Interviewer: What is the target?

Designer: It is NSCAC_1430, a UPF0102 protein from Candidatus Nitrosacidococcus tergens, or possibly one domain of it. The binder is a nanobody. Every structure, gain, loss and tie described here is a computational estimate rather than a measurement.

Interviewer: The target sequence is: MNKNMNKGIQAEQLACDYLLAYGLSLIQRNYRCPYGEIDLIMEDRDSLIFIEVRYRTHNSFGSALESITTIKQHKIITTAQHYLHKMERIDKPCRFDAIGITPKQGGNSRIIWLVNAFQLN

The starting nanobody, numbered sequentially along its chain, is: EVQLVESGGGLVQAGGFLRLSCELRGSTIDGYIMAWFRQAPGKEREFVAGMLYIPYYAEFVKGRFTISRDNAKSTVYLQMSSLKPEDTAIYFCARSNSFGAWRRSGSYDYWGRGTQVTVSS

Predicted structure:
Amino acid sequence: MNKNMNKGIQAEQLACDYLLAYGLSLIQRNYRCPYGEIDLIMEDRDSLIFIEVRYRTHNSFGSALESITTIKQHKIITTAQHYLHKMERIDKPCRFDAIGITPKQGGNSRIIWLVNAFQLN
Amino acid sequence: EVQLVESGGGLVQAGGFLRLSCELRGSTIDGYIMAWFRQAPGKEREFVAGMLYIPYYAEFVKGRFTISRDNAKSTVYLQMSSLKPEDTAIYFCARSNSFGAWRRSGSYDYWGRGTQVTVSS
């Protein structure tokens, strides 16, 4: 009996472990401010990476790859700006990535990492 | 062709006010970081203020300046108050679509020609 919250927590942990295995370093999870939330904040060499983790209960691969809406992008970007100001990291190069997770039969999951999932317009 | 055009500079007495404007022609400011830099004689160009969705200010501003933007007019403003002789400089407007490294002039793709601000004692 898993709640949707438990699957979301498991998906974030899976995404984190996946990115760690690729050599990224974890800075913070679930950063929140009045403007929104960022699931994972990681670092790759000199760059800060703000990561949106997307989990779908349907096993369609395409659903995990759907574009992040403009409204959601604005929330993530504004929250990242708040983070940079608060943590005094305004001079760091940055990017926005996405991790898509779709469950498969047998308990395995499909993971897709989209580097630069969105940028400023 | 993309062009940034600053205006509103001039000569003012210490304690005075100025409002700088920067109009972007040939493109949009919506979704881009807009910033003001300044360069005093014999000094390096330095960051003054920047804005995407939330304003960010250099420490020396200390609440004296306000950056704002009007996306419909493709214009960014710098409202300057309590001006000091140390604020004497050429003020430049800049645009970047790179999210990080806000204070680094190398992060900005387009630059105006600048407007002179002179503050007499």

Where do they meet?

Designer: The site includes a target helix running through His74 to His85, the loop from Ile90 to Pro93, strand residues Cys94 and Phe96, and the tail, Leu120 and Asn121. The nanobody's CDR1 meets the tail, CDR2 lies along the helix, and CDR3 follows the loop while setting Phe99 among mostly nonpolar side chains. Each round mutates the template, meaning the best design so far.

Interviewer: What happens with leucine in place of Ile54, in CDR2?

Designer: It comes out ahead in the prediction and becomes the template. Isoleucine rests against the target's Tyr35 and Gln81, with a backbone hydrogen bond to Gln81. Leucine keeps all that and reaches Thr78 too. Branching farther from the backbone probably suits this surface.

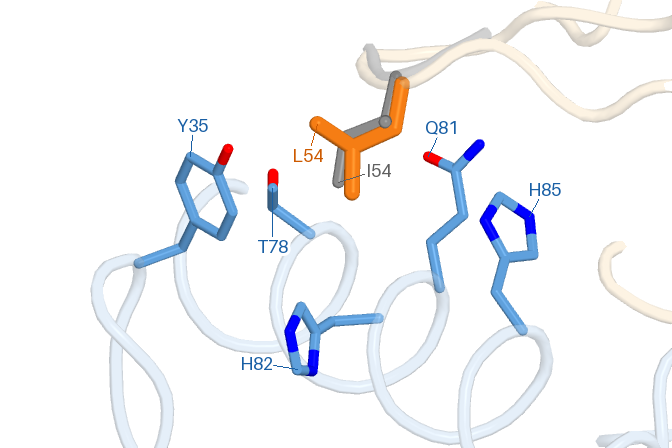
Leucine in place of Ile54 near Tyr35, Thr78 and Gln81, with the old side chain gray, the new one orange and target residues blue. Throughout, dashed lines are the polar contacts of just the one model drawn; only those that persist from model to model count as bonds in the text.

Interviewer: And valine in place of Leu54?

Designer: That comes out far behind, so leucine stays. Valine retains Tyr35 and the backbone bond, but no longer packs against the target's Thr78 or Gln81, and the binder's Tyr53 loses its backbone bond to Gln81. Valine seems too short to span the gap.

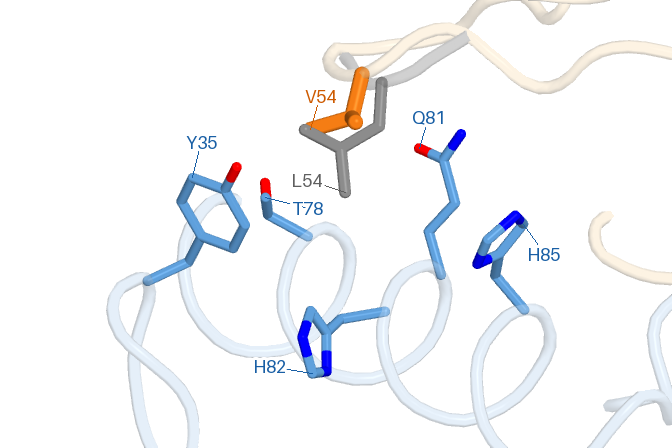
Valine in place of Leu54, with the target's Tyr35, Thr78 and Gln81.

Interviewer: How does asparagine in place of Tyr56, also in CDR2, fare?

Designer: The prediction puts it behind. Tyrosine leans on the target's His85 and Ile90. Asparagine still meets Ile90 and hydrogen-bonds to His85, while the binder's Arg104 gains a bond to the backbone of Asp91. Those bonds apparently cannot replace a broad ring.

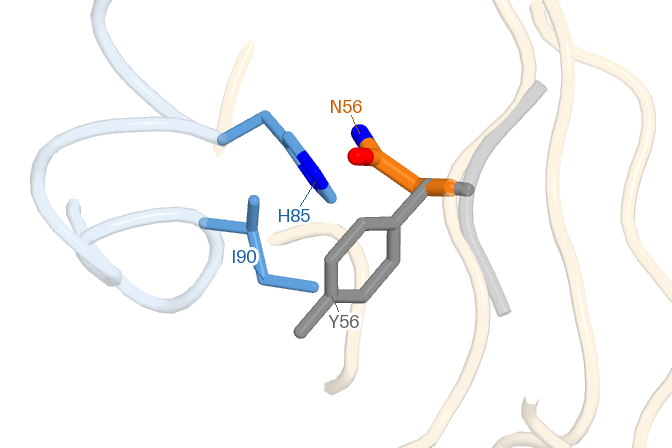
Asparagine in place of Tyr56, beside the target's His85 and Ile90.

Interviewer: What about leucine in place of Trp102, in CDR3?

Designer: It comes out behind. Leucine preserves the packing and backbone bond with the target's Ile90, but gives up Gln81. The binder's Tyr56 also loses His85, and Ala101 its backbone bond to Ile90. The large indole may support its neighbours as well as covering the target.

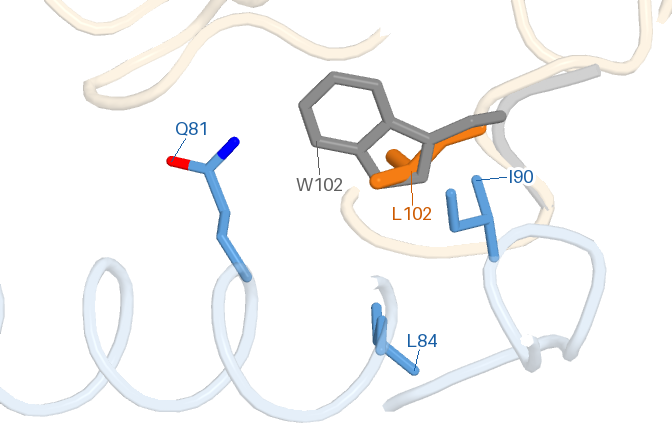
Leucine in place of Trp102, with the target's Gln81, Leu84 and Ile90.

Interviewer: And glutamate in place of Tyr53, in CDR2?

Designer: This mutation falls behind in the prediction. Tyrosine lies across the target's His74, Ile77 and Thr78. Glutamate adds a hydrogen bond to His74 and keeps the backbone bond to Gln81, but leaves Ile77, which the binder's Leu52 now touches. A charged group is probably a poorer cover for this partly nonpolar helix face.

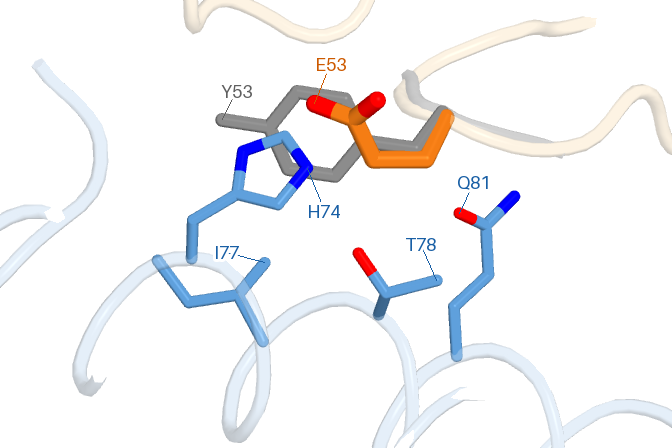
Glutamate in place of Tyr53, with the target's His74, Ile77, Thr78 and Gln81.

Interviewer: What does alanine in place of Gly100, in CDR3, do?

Designer: It too comes out behind. Glycine only grazes the target's Ile90, Lys92 and Cys94. Alanine meets Pro93, but the binder's Ala101 loses its backbone bond to Lys92. Even a methyl group may push the loops out of alignment.

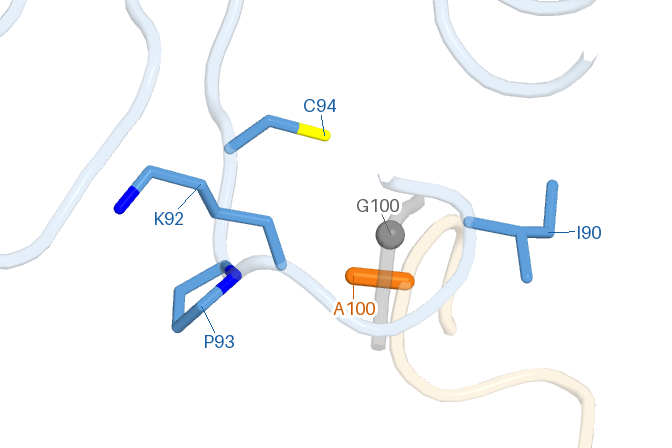
Alanine in place of Gly100, near the target's Ile90, Lys92, Pro93 and Cys94.

Interviewer: In CDR1, what about histidine in place of Tyr32?

Designer: The prediction is about level, so tyrosine stays. Both rings rest on the target's Asn121, and histidine adds a hydrogen bond to its backbone. A bond at the chain's end, where water likely competes, may be worth little.

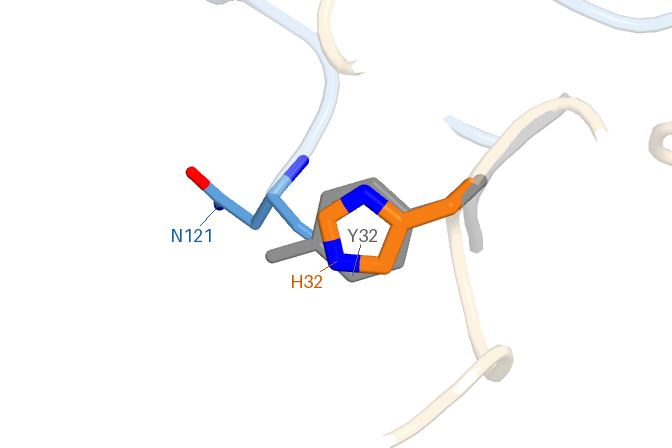
Histidine in place of Tyr32, beside the target's Asn121.

Interviewer: And histidine in place of Arg104, in CDR3?

Designer: It comes out roughly even and is not kept. In the template, arginine only brushes the target's Asp91. Histidine sits more closely against it, without evident benefit, suggesting that the positive charge contributes little.

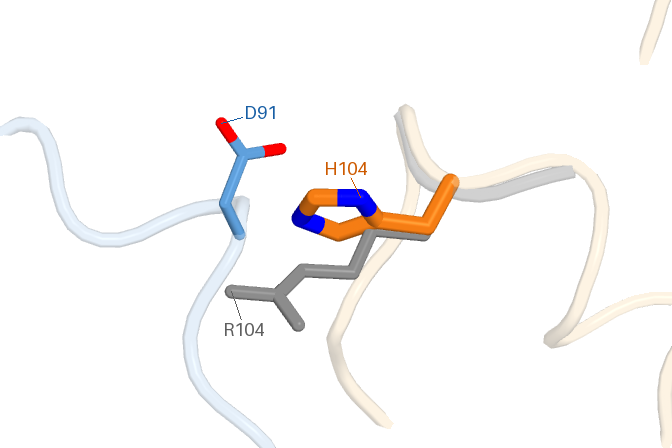
Histidine in place of Arg104, beside the target's Asp91.

Interviewer: How about asparagine in place of Ala101, in the same loop?

Designer: That round is a predicted tie, leaving the template unchanged. Both residues bond backbone to backbone with the target's Ile90 and Lys92, and asparagine also touches Pro93. The main chain seems to do the work.

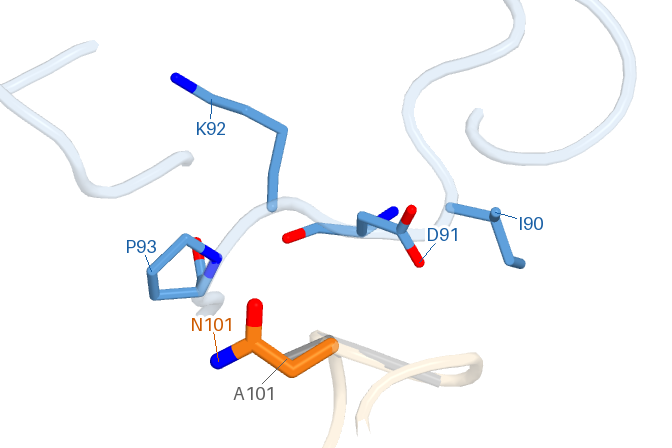
Asparagine in place of Ala101, along the target's loop from Ile90 to Pro93.

Interviewer: What happens with serine in place of Tyr56?

Designer: Serine comes out behind in the prediction. It scarcely reaches the target's His85 and Ile90, both of which tyrosine covers. Together with asparagine, it suggests that a small polar side chain offers too little surface here.

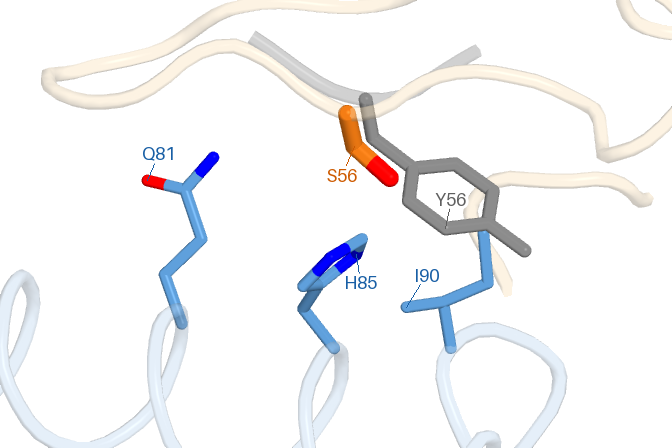
Serine in place of Tyr56, with the target's Gln81, His85 and Ile90.

Interviewer: And leucine in place of Pro55, in CDR2?

Designer: Leucine comes out ahead and joins Leu54 in the template. Proline just skims the target's His85, and leucine makes no lasting contact at all, so contacts don't explain the gain. Removing proline's backbone constraint might let the loop settle better.

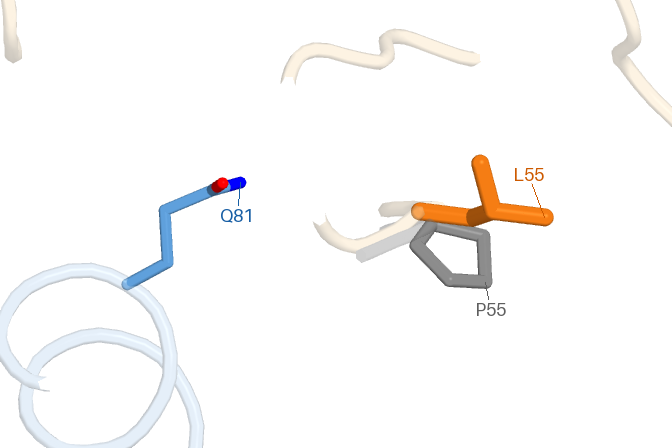
Leucine in place of Pro55, with the target's Gln81.

Interviewer: What about tyrosine in place of Phe99, in CDR3?

Designer: The prediction puts it far behind. Phenylalanine nestles among the target's Ile77, Ala80, Gln81, Leu84, Cys94, Phe96 and Leu120. With tyrosine, the nanobody cannot be placed reliably, so its contacts are uncertain. Plausibly, this greasy pocket has neither room nor a partner for the hydroxyl.

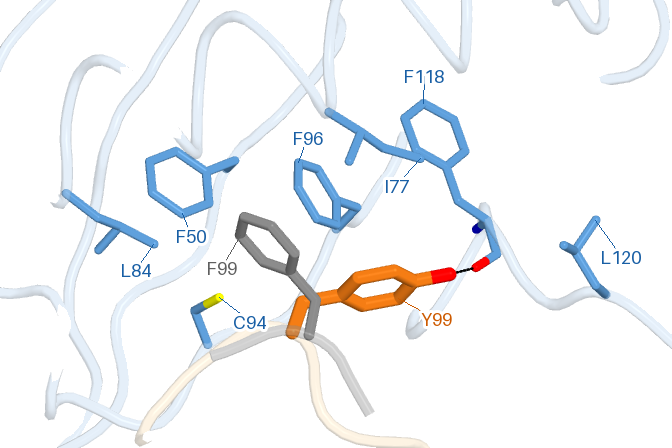
Tyrosine in place of Phe99, with target residues including Ile77, Leu84, Phe96 and Leu120.

Interviewer: And glycine in place of Arg104?

Designer: It comes out about level, and arginine stays. The faint contact with the target's Asp91 disappears at no clear cost. As with histidine, the side chain here appears to matter little.

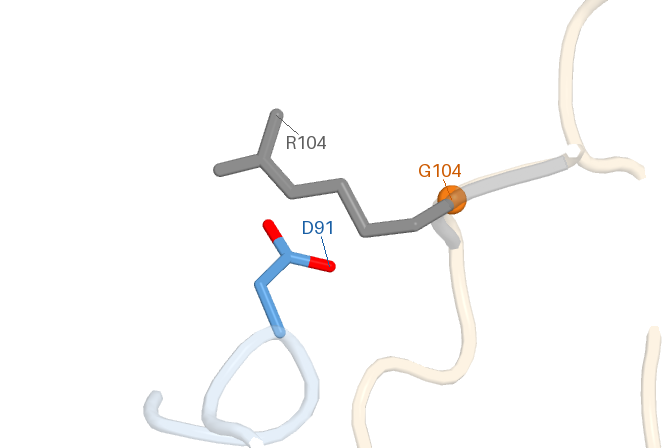
Glycine in place of Arg104, with the target's Asp91.

Interviewer: How does glutamine in place of Asp30, in CDR1, fare?

Designer: The prediction hardly moves, so aspartate remains. Either residue only grazes the target's Asn121, although the binder's Leu52 loses touch with Leu120. This position is probably too peripheral for its charge to count.

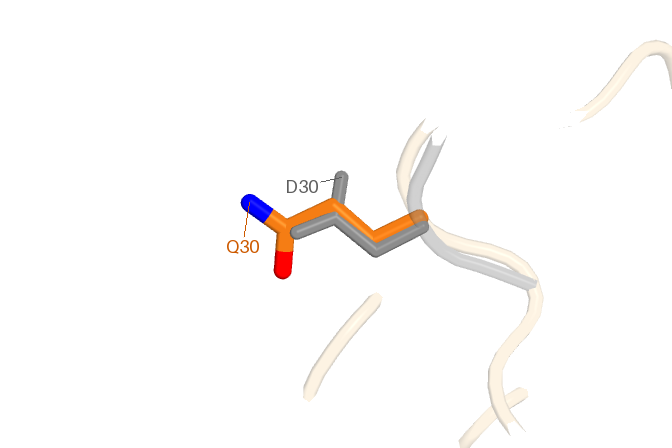
Glutamine in place of Asp30, with no target residue near enough to draw.

Interviewer: What about tryptophan in place of Phe99?

Designer: It comes out far behind. Tryptophan keeps the target's Ile77, Cys94, Phe96 and Leu120, touches Gln119 and bonds to the backbone of Phe118, but loses Ala80, Gln81 and Leu84. Elsewhere, the binder's Tyr32 gains Leu120 and Trp102 gains Leu84, while Leu52 loses Leu120 and Arg103 its backbone bond to Asp91. The larger ring seems to fit poorly and shift the interface.

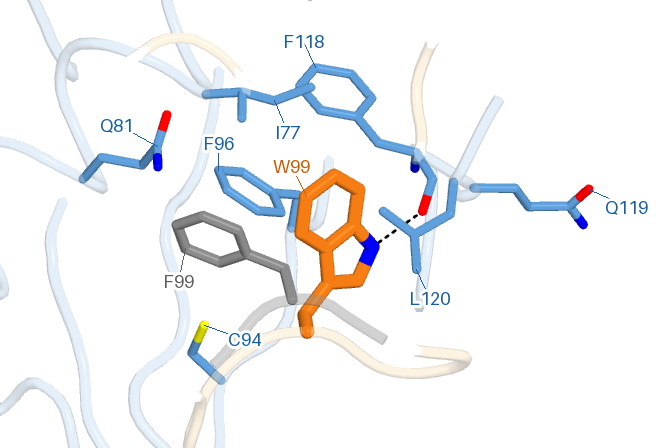
Tryptophan in place of Phe99, with target residues including Ile77, Phe96, Phe118 and Leu120.

Interviewer: Which design is best overall?

Designer: The one with leucine in place of both Ile54 and Pro55. It comes out far ahead of the start, with a confidently predicted interface. Its sequence is: EVQLVESGGGLVQAGGFLRLSCELRGSTIDGYIMAWFRQAPGKEREFVAGMLYLLYYAEFVKGRFTISRDNAKSTVYLQMSSLKPEDTAIYFCARSNSFGAWRRSGSYDYWGRGTQVTVSS

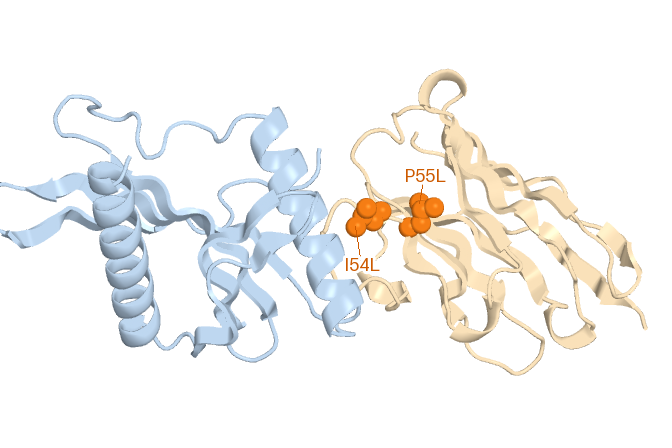
The final complex, target pale blue and binder pale orange, with the mutated side chains as orange spheres.

Interviewer: So what does this target want from a binder?

Designer: The predictions favor phenylalanine at binder position 99, filling the nonpolar pocket, and disfavor larger or more polar rings there. Along the helix they favor leucine at 54 and broad aromatics at 53, 56 and 102, with leucine over proline at 55. Against the target's loop, they favor glycine at 100 and intact backbone bonds from 101. Arg103's salt bridge to the target's Asp91 persists, though its value is untested, while positions 30, 32, 101 and 104 tolerate the mutations tried. Above all, they disfavor shortening the side chains that cover the helix, even in exchange for a hydrogen bond.